Designing a minibinder against a DUF3313 protein from Labrys

How can a small helical protein hold on to a surface where oily side chains sit among charged and polar ones? Covering hydrophobic groups is generally favorable, but each polar group buried along with them loses its water and needs a new partner. That was the problem posed by this site on the DUF3313 domain-containing protein from Labrys, where strands bearing valine, threonine and phenylalanine lay near an aspartate-rich loop and a helix carrying a tryptophan.

The target had this sequence: MTSGHVGRRGFLAIGAGLLLTGCATSYADNPAIPVIRRVQVSGSGNLWLQRMPPYLQRNLVRQLGSRYQPGAKGGATLSVALTDISFPVDSDGGLISIDSVDTLDGRVTLLSSSGGVIKSFPLFATTSSVDAAPEVPDPTPRRYDWLASSYAHWLLSKLV

The starting design, a minibinder of 71 residues, was: PLDLDKDYSGMSPEDAVDDLVAMIVEAAESGEKIDLKKAMGRLSRLMNLLPQPSDEAIEVFKMLMRMHKQQ

All structures and binding outcomes described here were computational predictions, and none was measured in an experiment.

In the starting model, the binder's second helix ran past target residues I98, D99, V101, T126 and W154. The loop after it reached the target's helix, and the binder's third helix lay over the strands around target F124. Each variant was made from the best design so far, called the parent, and compared with it.

The change F61->L, in the binder's third helix, brought a large predicted loss. The phenylalanine had rested against target V101, T103, F124 and T126, whereas leucine reached only F124 and T126. Binder P53 also lost contact with target W154. Leucine kept the position hydrophobic, so the likely shortfall was shape, since a broad, flat ring can cover more of a sheet's surface.

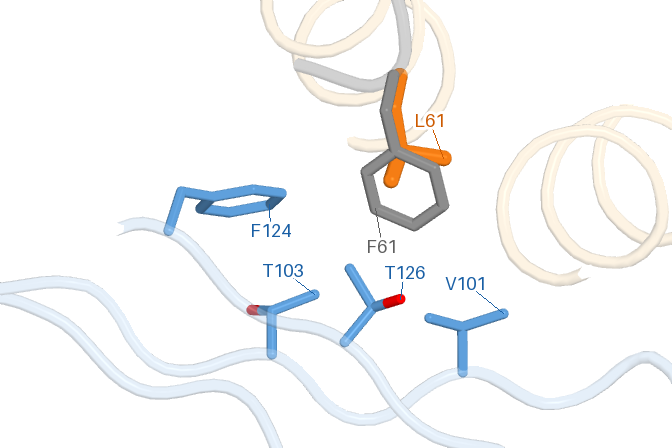
F61->L is shown with the old side chain in gray, the new one in orange, and target V101, T103, F124 and T126 in blue. Throughout, dashed lines are the polar contacts of just the one model drawn; the text counts only contacts that most of the models share.

In the second helix, G41->K was predicted to weaken binding greatly. Glycine had only grazed target D99 and V101. Lysine pressed against both, reached I98 and formed a hydrogen bond to target S128, but the binder shifted. Its K38 left target D99, its R45 lost a hydrogen bond to the backbone of target I98, and its P51 lost a backbone hydrogen bond to target S157. Making room for lysine apparently cost more than the new contacts repaid.

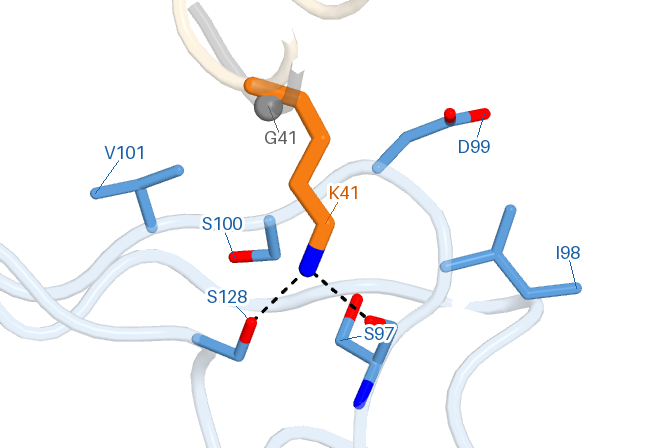
G41->K is shown beside target residues S97 through V101 and S128.

One turn along that helix, R45->Y left predicted binding about the same. Arginine had lain against target I98, hydrogen-bonded to its backbone and formed a salt bridge with D99. Tyrosine found no lasting partner, but the binder moved and its R42 took up a salt bridge with target D99. That substitute may have offset the loss. The parent was kept.

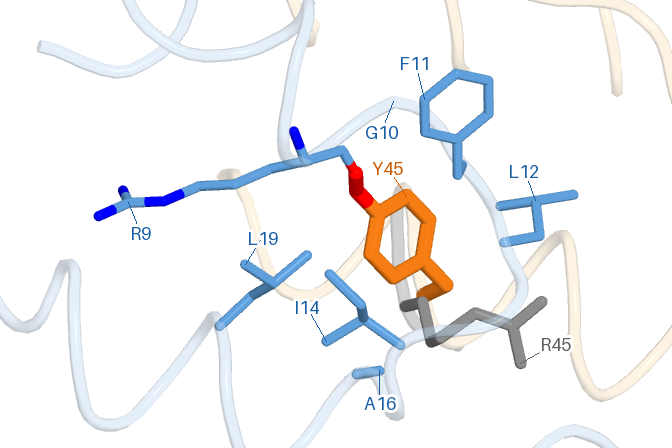
R45->Y appears with target residues including R9, F11, L12 and I14.

Near the end of the third helix, Q70->A made no appreciable difference to the prediction. Neither glutamine nor alanine held a consistent contact with the target, so shortening the side chain took nothing evident from the interface. The change was not carried forward.

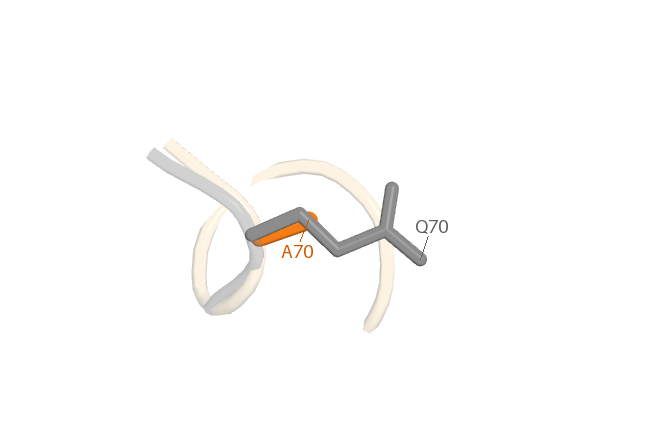
Q70->A is shown with no target residue near enough to draw.

With G41->Y, the modelled interface deteriorated. Where glycine had made only glancing contact, the ring settled against target I98, D99 and V101. Binder K38 again lost target D99, however, and binder R45 lost both its salt bridge to D99 and its hydrogen bond to the I98 backbone. As with lysine, the added side chain seemed to compete with its own neighbors for the target's loop.

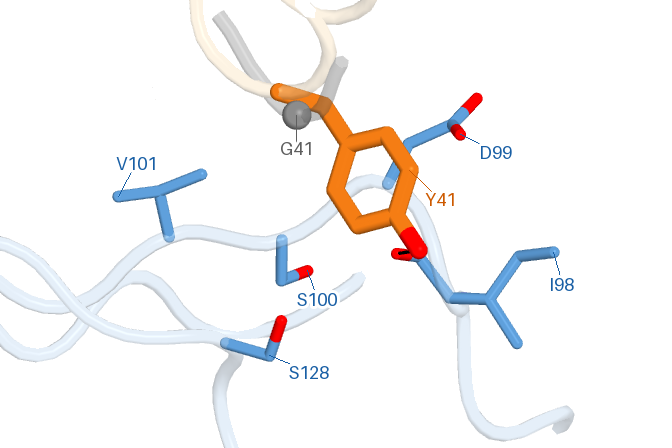
G41->Y is drawn with target I98, D99, S100, V101 and S128.

The change S44->H, also in the second helix, was expected to hurt. Serine had touched target V101 and hydrogen-bonded to T126. Histidine did both, and it added close contacts with target T126 and T127 and a hydrogen bond to S128. Meanwhile binder N48 traded its bond to the backbone of target T126 for one to the side chain, and binder P51 lost its bond to target S157. The ring may have disturbed a better arrangement nearby.

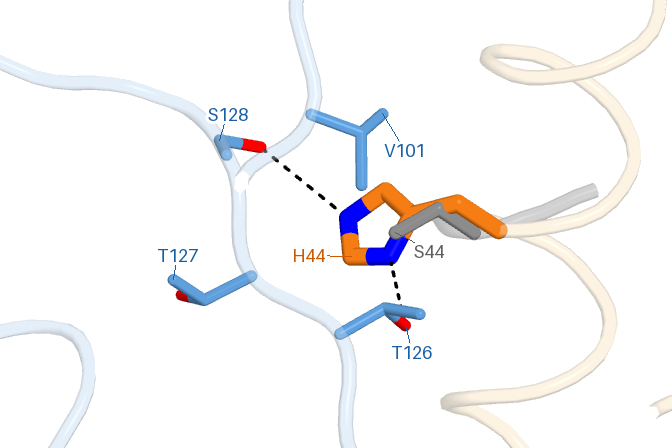
S44->H is shown among target V101, T126, T127 and S128.

Further along the second helix, N48->G made predicted binding much weaker. Asparagine had linked two parts of the target, hydrogen-bonding to the backbone of T126 while leaning on W154. The glycine variant could not be placed reliably, so its contacts were unknown. Losing that link was a plausible cause, although glycine's flexibility could also have loosened the helix.

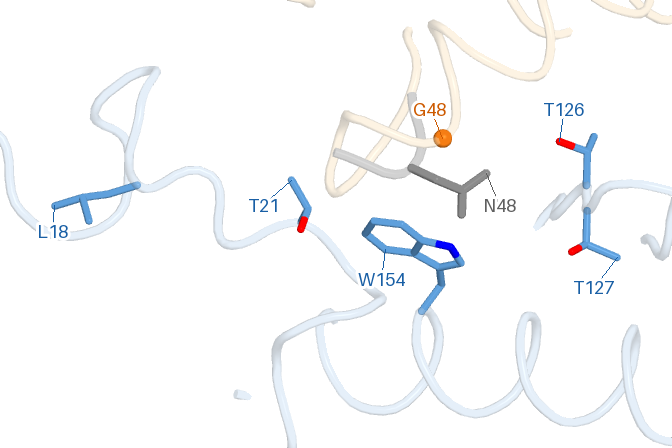
N48->G appears with target L18, T21, T126, T127 and W154.

The variant G41->N gave a large predicted loss. Unlike glycine, asparagine hydrogen-bonded to the backbone of target I98 and sat firmly against D99, but binder R45 and K38, respectively, lost those same interactions. Lysine, tyrosine and asparagine had thus all displaced the same neighbors' contacts, suggesting that this spot was best left without a side chain. Size alone did not set the penalty, since bulky tyrosine fared least badly.

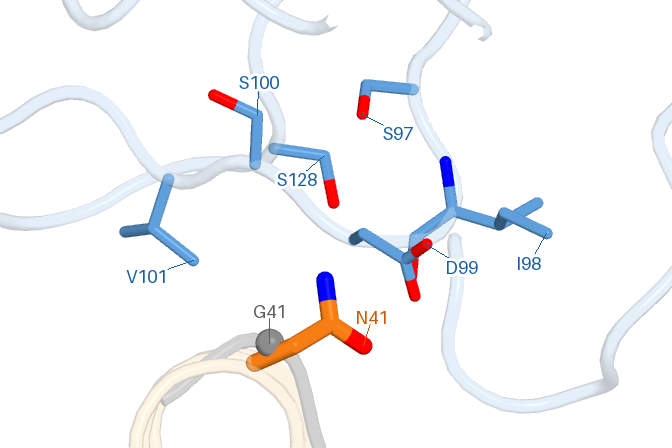
G41->N is drawn beside target residues S97 through V101 and S128.

Reversing a charge in the third helix, K62->E was predicted to weaken binding sharply. Lysine had formed a salt bridge with target D105 and lain against F124, a pairing suited to its charged tip and hydrocarbon stem. No dependable binding arrangement emerged for the variant. Glutamate would presumably have turned an attraction to D105 into a repulsion.

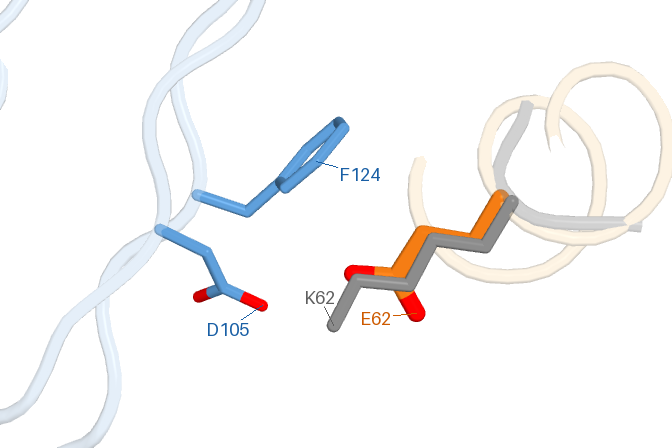
K62->E is overlaid on the parent's pose, with target D105 and F124.

Back in the second helix, S44->Q was expected to hurt a great deal. Serine had fitted against target V101 while bonding to T126, but the glutamine variant's position was too uncertain for contacts to be read. Both glutamine and histidine can form hydrogen bonds, so their results suggested that serine's small size mattered here.

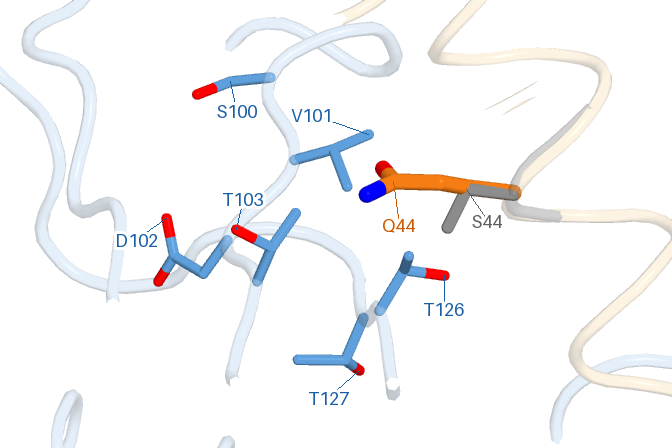
S44->Q is overlaid on the parent's pose, with target S100 through T103, T126 and T127.

In the third helix, I58->S produced a large predicted gain. Serine touched target F124, as isoleucine had, and the differences appeared elsewhere. Binder N48 gained a hydrogen bond to target W154, and binder P53 came to rest against target L123 and K158, although binder P51 lost its bond to target S157. Removing a bulky, branched side chain may have let the neighboring loop and helix seat more snugly. This variant became the parent.

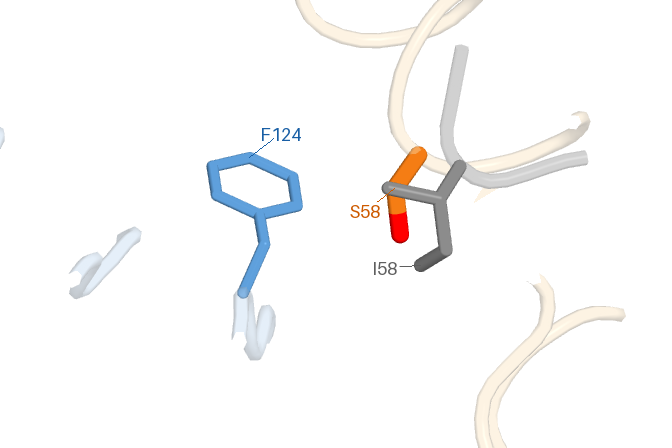
I58->S is shown next to target F124.

Added to that parent, A16->S in the first helix was predicted to strengthen binding. Neither alanine nor serine engaged the target in any sustained way, so the contacts did not explain the result. The change was carried forward, giving a parent with serine at both 16 and 58.

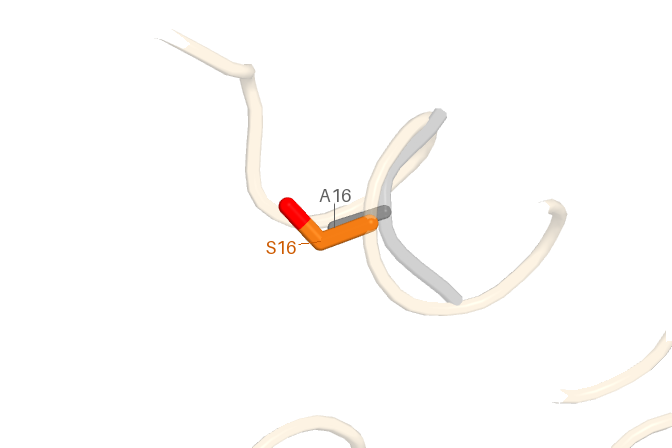
A16->S is shown with no target residue within drawing range.

The change S44->H was then made on this new parent, and predicted binding was again weaker. Histidine once more kept serine's contacts and extended them to target T127 and S128, while binder N48 lost its hydrogen bond to the backbone of target T126. Seeing that loss in both backgrounds supported the inference that a larger residue at 44 interfered with N48.

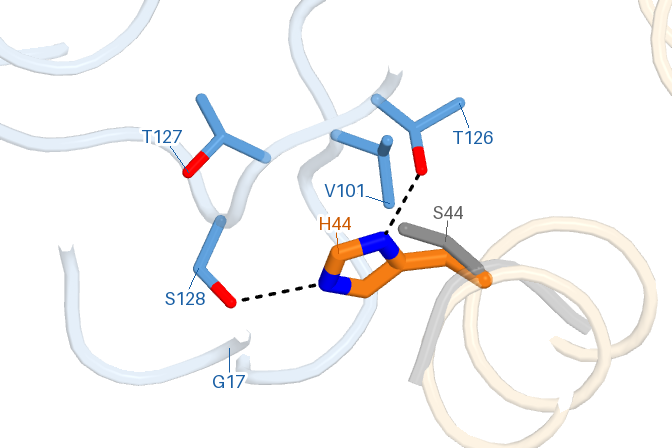
S44->H appears with target G17, V101, T126, T127 and S128.

In the loop at the binder's amino terminus, L4->F led to a predicted loss. Neither residue had a persistent contact with the target, leaving the cause unclear. The larger ring might have affected the binder's own fold, but that was only a possibility.

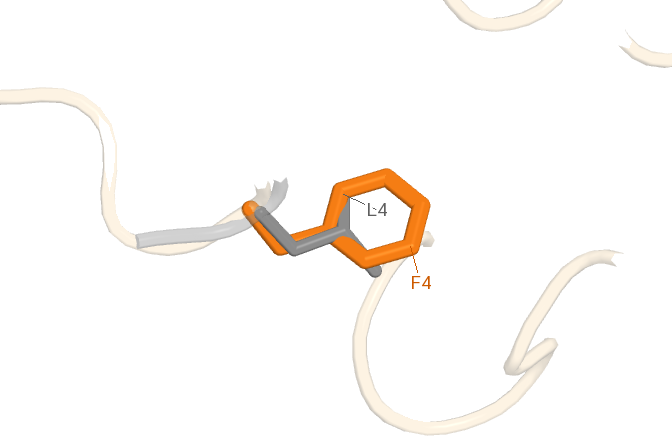
L4->F is drawn without target residues, as none lay close enough.

With L50->V, in the loop between the second and third helices, the modelled interface deteriorated markedly. Both leucine and valine merely brushed target W154, yet binder P53 lost its contact with target L123, which had appeared with I58->S. Valine is shorter and branches closer to the backbone, so it may have altered how the loop presented the proline.

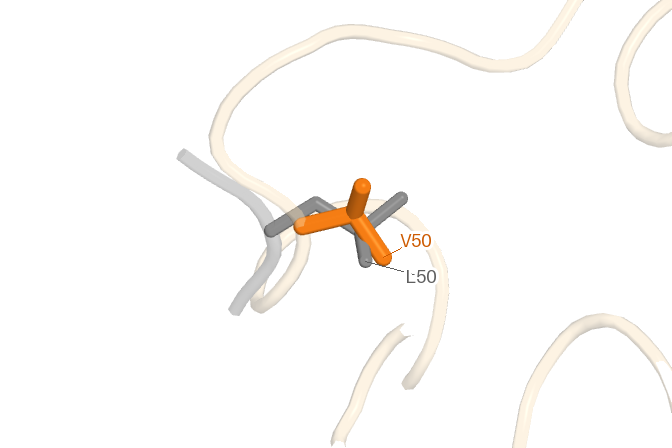
L50->V is shown with no target residue close enough to include.

The change S12->T, in the loop before the first helix, left predicted binding essentially unchanged. Threonine kept the hydroxyl and added a methyl group at a position where neither residue maintained contact with the target. The parent was retained.

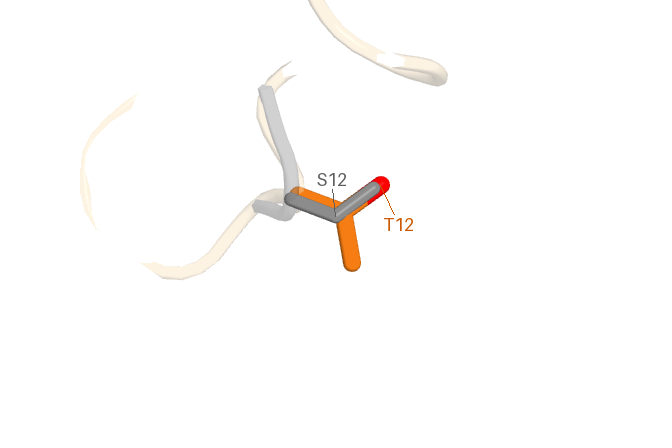
S12->T appears with no target residue near enough to show.

The best design overall carried I58->S and A16->S. Its predicted binding was much stronger than that of the starting design, and its interface was modelled with confidence.

Its sequence was: PLDLDKDYSGMSPEDSVDDLVAMIVEAAESGEKIDLKKAMGRLSRLMNLLPQPSDEASEVFKMLMRMHKQQ

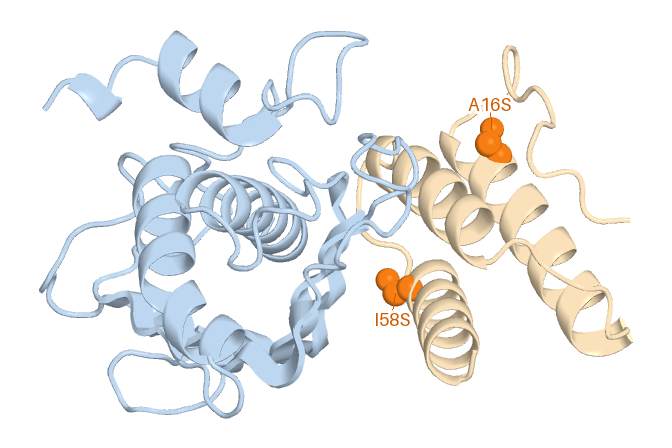
The whole final complex is shown with the target in pale blue, the binder in pale orange, and the side chains changed by A16->S and I58->S as orange spheres.

What, then, did this target want from a binder? Over its strands, the predictions favored a broad aromatic ring at binder position 61 and a positive side chain at 62 facing target D105, with binder M65 also covering target T103 and F124. They favored asparagine at 48, linking the target's T126 backbone to W154, and serine over isoleucine at 58. Leucine was preferred to valine at 50, in the loop that set binder P53 against target L123, W154 and K158. Serine at 16 was expected to help for reasons the contacts did not reveal.

The target's acidic loop was met by positive side chains. In the final model binder K37 formed salt bridges with target D90 and D92, though that position was never varied, and binder R45 paired with target D99, though it could be replaced with little predicted effect. The predictions argued against adding a side chain at binder position 41, enlarging the serine at 44, stripping the side chain from 48, trading the ring at 61 for leucine, placing an acid at 62 or putting phenylalanine at 4. At 41 and 44 they favored the small residues that left their neighbors' interactions intact, even when a larger one touched more of the target.